Q: What chemical problem does this site pose for a nanobody?

A: The target, an archaeal signal transduction protein, mixes nonpolar side chains and exposed backbone with lysine-rich loops. A binder must cover the greasy parts while satisfying nearby charges and hydrogen-bonding groups. All structures and outcomes here are computed, and none has been measured experimentally.

Q: These are the sequences, numbered sequentially rather than by an antibody scheme.

Target: MKVGEVMTKNVITLRPDMTVKEAMEILVKNNIGGAPVTVNGKLVGIVTQRDLLSYLDMAYKRQGWIFIPTPFDIIEVPKLTALPYEKFTEIYEKFGQERIENVMQKKVYFVEPDDDIEDAIQLLGKAKVNRLPVVDKDKNVVGIITRGDILRALAGYKEKK

Starting nanobody: QVQLQESGGGLVQAGGSLRLSCAASGSISSFYYVGWYRQAPGKQRELVAAIITDDYTDYANSVKGRFTISRDNAANTVYLQMNSLKPEDTAVYYCNVDRDSSVYPGYDYWGQGTQVTVSS

Predicted starting complex, target first:
């Protein structure tokens, strides 16, 4: 089976100038875990809900200071295992204002329509991702192939002609 | 297999300029991603600048307005023009390219690196 026979062809894509908030709304509204980022139809990145949540988690954990020890003055970096509600809301709102281009994965694993699905399976495992953009030779996004698409194909889902 | 050779590093005073070059042994015109990374001692390797697909450029915030990435496809060379250099720019700079095909092992190519040292 070829990637082009298994892939989802109606791809929802994002722009680099979108905010994280806008992108999250699109992903949630369309019940998708991630989407390619494109400029004039060409692949420039990918965004997933998991990557955005991981980025937020890292931003939350970076609430420490630089300290300068002296013989009588020690400023200890606070351990931020929990934040007050107001501080969490501030971090979350600032994250929502970030541009997608600043948080997207720019080194994107992708496949082409004529690749075998076995190659896509191997790449999904190697890259530890749940989906791959499908691009043509000019890097135009023509589809997306997910683990779900592959599982349906392997479970004997009949190819439509 | 593509081999990458960086050049143009060295010692420079703060405020100075350097131009890094990365010569590829094969065509770079079809690569999805070409870029420069740097690694200072004790720090993680970080993106400096990249060209993605045709001409979409990406710069680290710390270098915007000072550094310019470019490529010459006819010469199979990627450049990094570094102006207004600061001591904080001191690092080993690595060239990186991704192949047109993502299916094969090693489609992600790296050079050996070139040292840039900016004195105050």

The starting nanobody is the first baseline. Describe the change in predicted affinity resulting from Y33W+Y104W.

A: Predicted affinity falls sharply, and no reliable binding pose emerges. The binder's Tyr33, in CDR1, lies against the target's Lys106 and Lys107, while Tyr104 in CDR3 has no stable contact. Both mutations add bulk, but the old contacts cannot tell us which causes trouble.

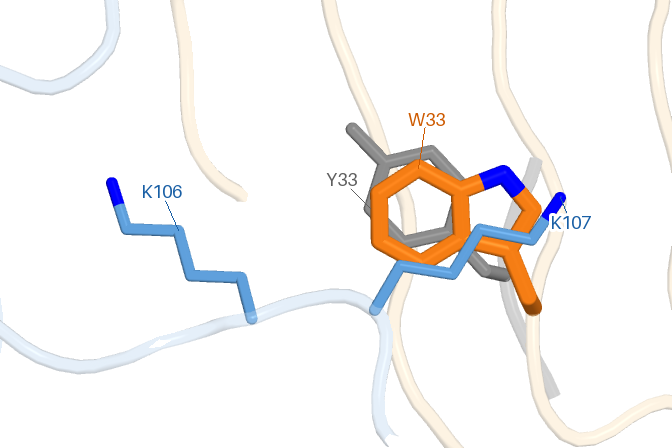
Y33W beside target Lys106 and Lys107, with the old side chain gray, the new one orange and target residues blue. Each close-up shows one of several predicted models, with close polar atoms joined by dashes; the description keeps to bonds found in a majority of the models.

Q: If we introduce Y32W+I52G+D58N+D98E, should we expect the binder to improve?

A: No, expect a steep decline, with no trustworthy pose. The binder's Tyr32 nestles among the target's Leu43, Val44, Lys107, Val108 and Phe110 and hydrogen-bonds to backbone, so tryptophan may not fit. In CDR2, Gly52 removes a side chain touching target Val44 and Lys106, and Asn58 gives up a salt bridge to Lys106. Asp98 only grazes target Lys107.

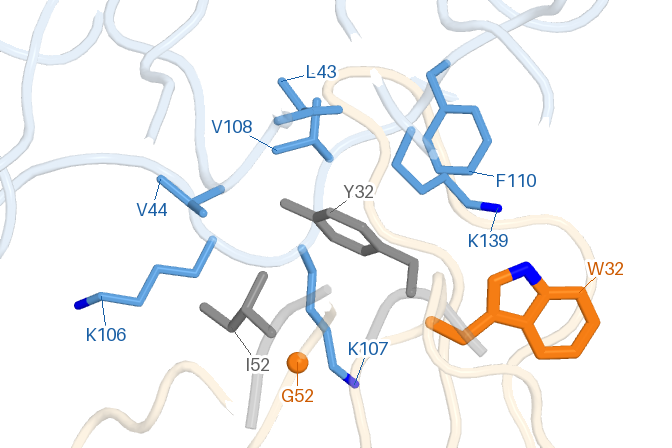
Y32W and I52G overlaid on the earlier pose, near target Leu43, Val44, Lys106 and Phe110.

Q: Rate T53S+Y107F as positive, negative, or null for affinity.

A: Positive, most likely, and this becomes the baseline. Ser53 in CDR2 keeps threonine's hydrogen bond to the backbone of target Leu43 but sheds its packing against Lys42 and Lys139. The neighboring binder Asp54 gains a salt bridge to Lys139, perhaps because losing a methyl group makes room. In CDR3, Phe107 loses tyrosine's contact with target Tyr109.

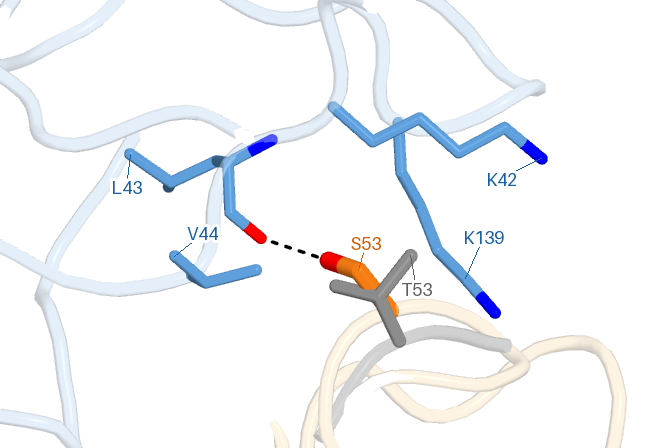
T53S with target Lys42, Leu43, Val44 and Lys139.

Q: What happens to predicted affinity with S30V+I52L?

A: It drops steeply, and the pose becomes uncertain. Ser30 in CDR1 only brushes the target's Lys139, whereas Ile52 rests on its Val44 and Lys106. Leucine is similarly greasy but branches differently, so shape may matter, although Val30 could also be responsible.

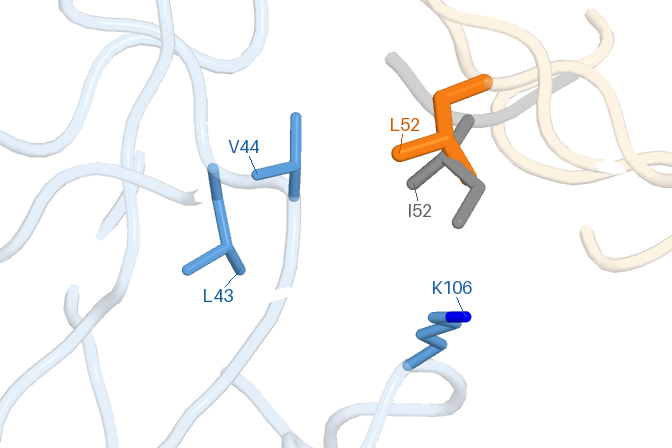
I52L placed on the earlier pose, beside target Leu43, Val44 and Lys106.

Q: Should we expect Y33P+I52G to improve the binder?

A: No, expect a large decline, without a dependable pose. Both original side chains press on the target's Lys106, whose hydrocarbon stem suits nonpolar partners. The mutations probably strip that cover, while proline constrains the binder's backbone and glycine loosens it.

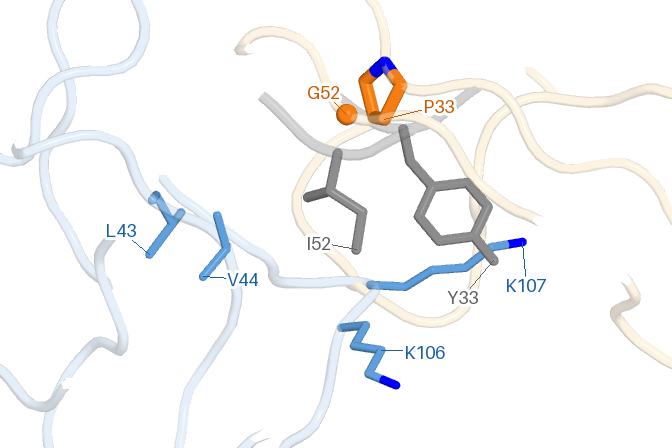
Y33P and I52G superimposed on the earlier pose, near target Val44, Lys106 and Lys107.

Q: Is Y56R+N96R positive, negative, or null?

A: Strongly negative, most likely, with no convincing pose. Tyr56 in CDR2 covers the target's Pro16, Val39, Val44 and Met104 and hydrogen-bonds to its Glu101. Asn96 in CDR3 hydrogen-bonds to target Lys107. The arginines would put one positive charge on a greasy patch and another beside a lysine, both plausible penalties.

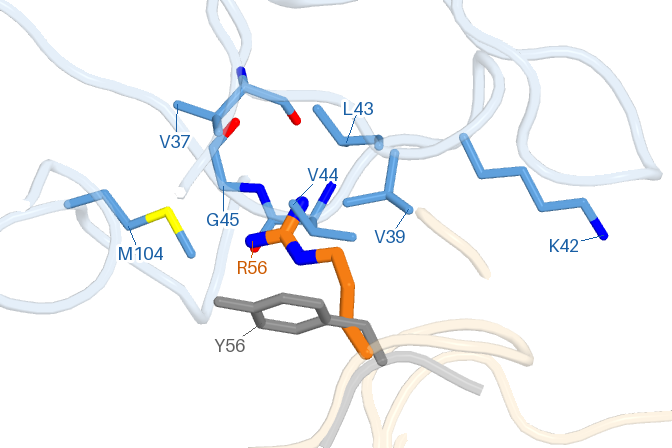
Y56R overlaid on the earlier pose, with target Val39, Val44 and Met104.

Q: Describe the predicted effect of Y32D+D54R+S102D+D108N.

A: Predicted affinity falls a long way, and no pose is well supported. Asp32 replaces a tightly packed ring with a small charge. Arg54 reverses the charge that pairs with the target's Lys42 and Lys139. These seem likelier causes than the CDR3 mutations, since Ser102 and Asp108 only skim target Phe110 and Lys107, respectively.

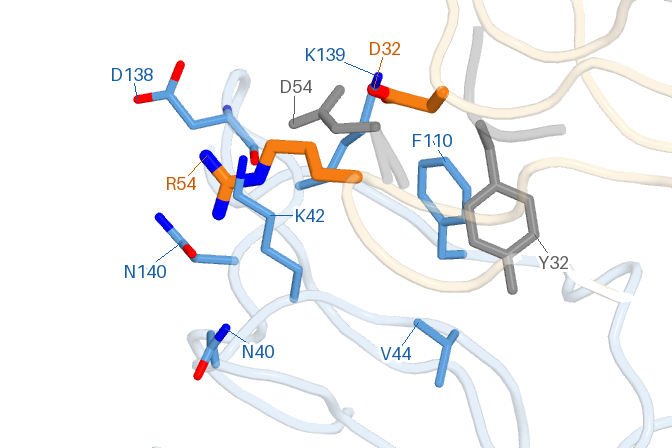
Y32D and D54R placed on the earlier pose, near target Lys42, Val44, Phe110 and Lys139.

Q: If we introduce S53G+D98N+D100E+S102A, is improvement expected?

A: No, expect a severe decline and an unresolved pose. Gly53 lacks the hydroxyl that can bond to the backbone of target Leu43, and Asn98 removes a negative charge near target Lys107. The binder's Asp100 and Ser102 make little or no contact, so the contacts only partly explain a loss this large.

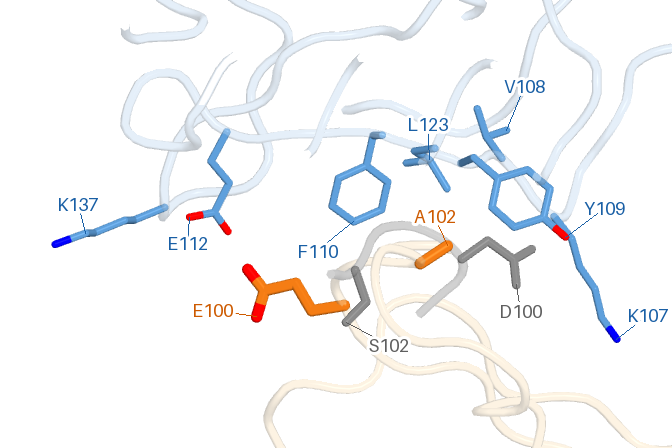
S102A and D100E near target Lys107, Tyr109, Phe110 and Lys137.

Q: How would you rate S30Y+S53H for affinity?

A: Very negative, most likely, and the binder finds no credible pose. Both mutations replace a small serine with a ring. Ser53 sits within hydrogen-bonding distance of the target's Leu43 backbone, where histidine may be too large. Tyr30, near target Lys139, could contribute too.

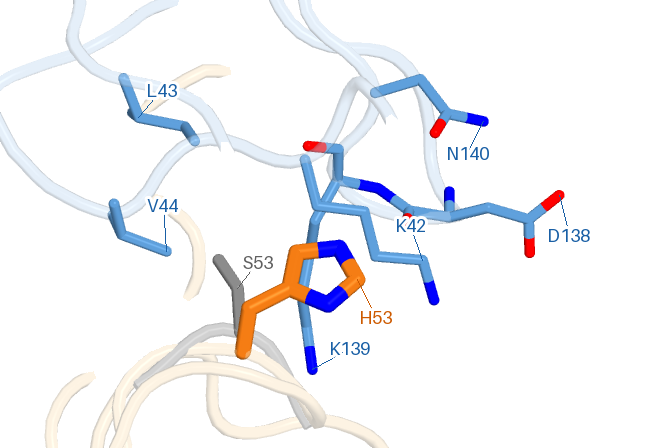
S53H superimposed on the earlier pose, with target Lys42, Leu43 and Lys139.

Q: How does predicted affinity change with Y33K+D98L?

A: It falls. Lys33 hardly reaches the target's Lys106, where tyrosine packs against both Lys106 and Lys107. Leu98 does lean on Lys107, and binder Phe107 meets target Tyr109. However, the binder's Asn96 loses its hydrogen bond to Lys107, and its Ser101 leaves target Phe110. Adding positive charge and removing negative charge probably suits these lysines poorly.

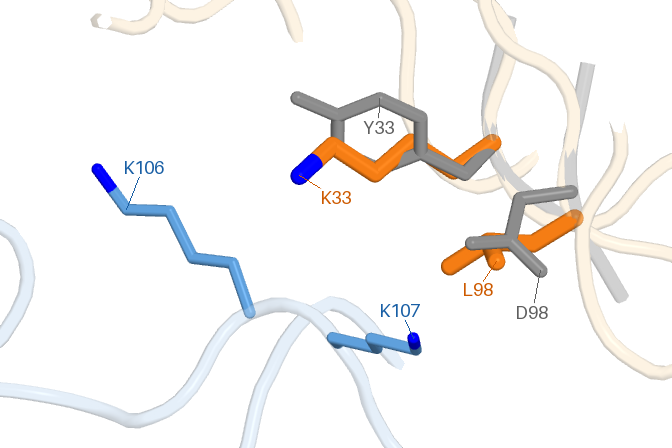
Y33K and D98L beside target Lys106 and Lys107.

Q: Should we expect Y33W+D100G to help?

A: Yes, improvement is expected, and both mutations enter the baseline. Trp33 keeps an aromatic face against the target's Lys106 and Lys107. Asp100 has no lasting contact in the outgoing baseline, but Gly100 forms a backbone-to-backbone hydrogen bond with target Phe110, perhaps because glycine lets CDR3 bend closer. Tolerance of Trp33 here casts suspicion on Y104W in the first round, though the backgrounds differ.

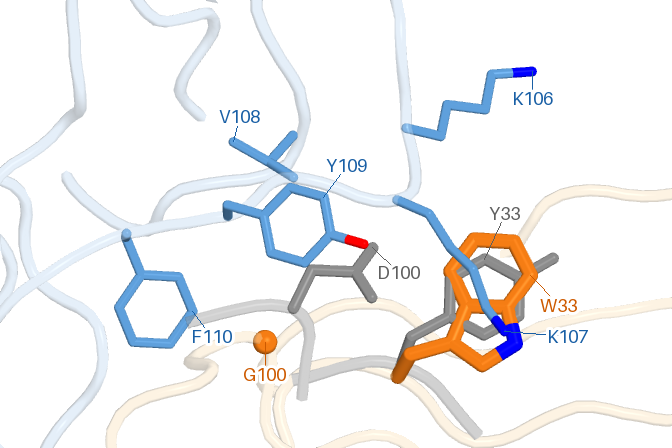
Y33W and D100G with target Lys106, Lys107 and Phe110.

Q: Rate W33E+G100I+Y104R+F107I for affinity.

A: Heavily negative, most likely. The pose shifts, and none of the new side chains holds a contact. Glu33 loses the packing on the target's Lys106 and Lys107 despite its complementary charge, and Ile100 loses the bond to target Phe110. Binder Tyr32 lets go of Leu43 and the Lys106 backbone, and binder Ser29 releases Lys139. A new hydrogen bond from binder Asp55 to target Asn40 apparently cannot compensate.

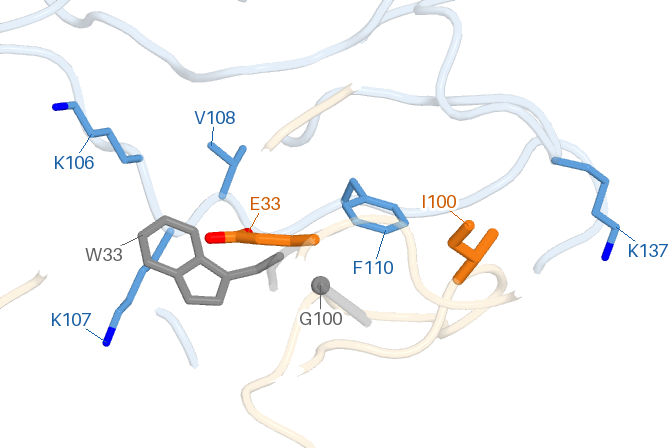
W33E and G100I near target Lys106, Lys107 and Phe110.

Q: Describe the change in predicted affinity from F31Y+Y56N.

A: It falls sharply. Tyr31 in CDR1 grazes the target's Lys139 just as phenylalanine does. Asn56 still touches target Val39 and Val44, but loses Pro16, Met104 and the hydrogen bond to Glu101. Binder Asp54 also stops packing on target Lys42. The likeliest explanation is that asparagine is too short and polar to replace the ring.

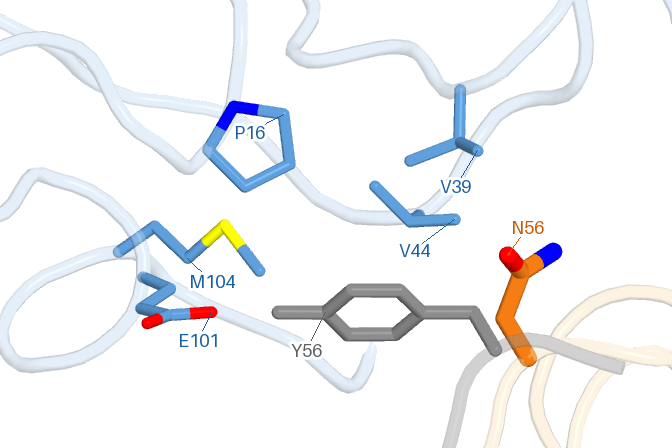
Y56N with target Pro16, Val39, Val44, Glu101 and Met104.

Q: If we introduce S30K+D54E+S101G+F107Y, should the binder improve?

A: Yes, improvement is expected, giving a new baseline. Lys30 forms a salt bridge with the target's Asp138 and a backbone hydrogen bond to Lys139, while binder Ser29 loses its own. Binder Tyr32 now packs on Lys139, and binder Arg71 no longer sits near that like charge. These gains may outweigh the losses: Glu54 touches target Lys42 without either of aspartate's salt bridges, and Gly101 gives up serine's hydrogen bond to the target's Phe110 backbone. The restored Tyr107 makes no consistent contact.

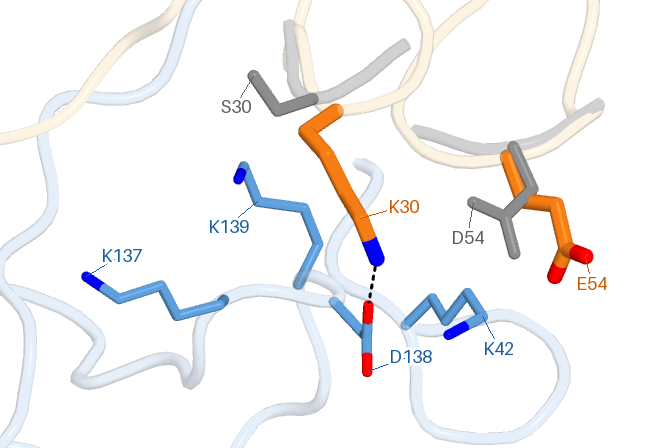
D54E and S30K with target Lys42, Asp138 and Lys139.

Q: Is S53R+E54D+G101T+D108T positive, negative, or null?

A: Strongly negative, most likely, with no reliable pose. Arg53 puts a long positive side chain where serine bonds to the target's Leu43 backbone, near its Lys42 and Lys139. Thr108 removes a salt bridge to target Lys107, and Thr101 may restrict CDR3 near target Phe110. Asp54 is less suspect, since earlier baselines carry it.

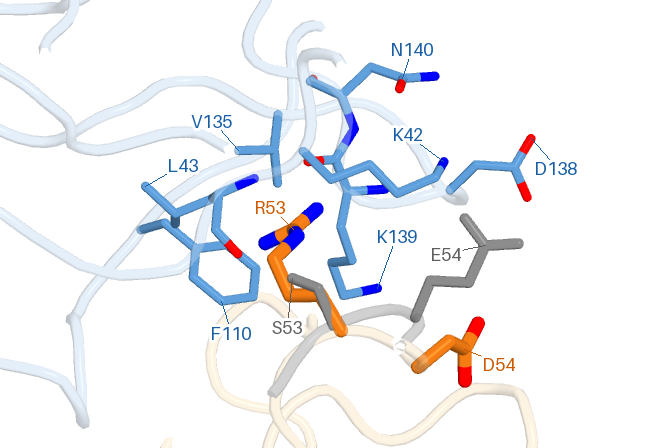
S53R and E54D overlaid on the earlier pose, near target Lys42, Leu43 and Lys139.

Q: Which design is best overall?

A: The baseline from round 14, which differs from the start by S30K+Y33W+T53S+D54E+D100G+S101G. Its predicted binding is far better, and its interface is modelled with confidence.

Final nanobody: QVQLQESGGGLVQAGGSLRLSCAASGSISKFYWVGWYRQAPGKQRELVAAIISEDYTDYANSVKGRFTISRDNAANTVYLQMNSLKPEDTAVYYCNVDRGGSVYPGYDYWGQGTQVTVSS

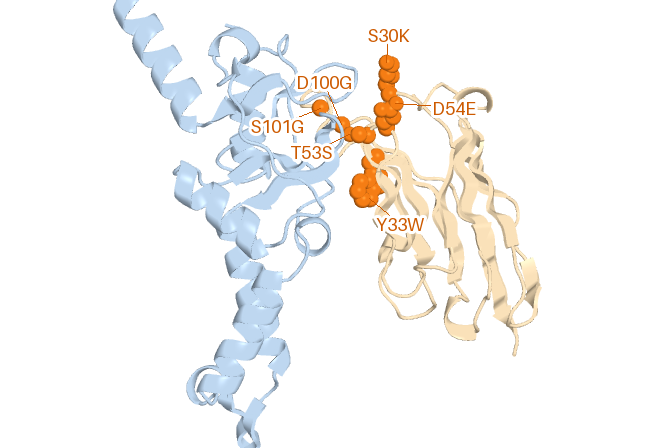
The final complex, with the target pale blue, the binder pale orange and side chains that differ from the start as orange spheres.

Q: What does this target want from a binder?

A: Every round combines mutations, so single-position preferences are inferences. The predictions favor a core of binder Tyr32 against the target's Leu43, Val108 and Phe110, Ile52 against Val44, and Tyr56 spanning the Pro16 and Met104 patch to reach Glu101. Position 33 suits an aromatic ring over the target's Lys106 and Lys107, and position 53 a small hydroxyl for the Leu43 backbone.

Around that core, they favor matched polar partners: binder Asp58 for target Lys106, binder Asn96, Asp98 and Asp108 for target Lys107, and binder Lys30 for target Asp138. In CDR3, glycines at 100 and 101 accompany a pose in which Ser102 bonds to the target's Phe110 backbone and Asp115, and Pro105 rests on its Tyr109 and Leu123.

The predictions argue against replacing the binder's Tyr32, Ile52 or Tyr56, losing the ring at 33, crowding position 53, or pointing positive charges at the target's lysines.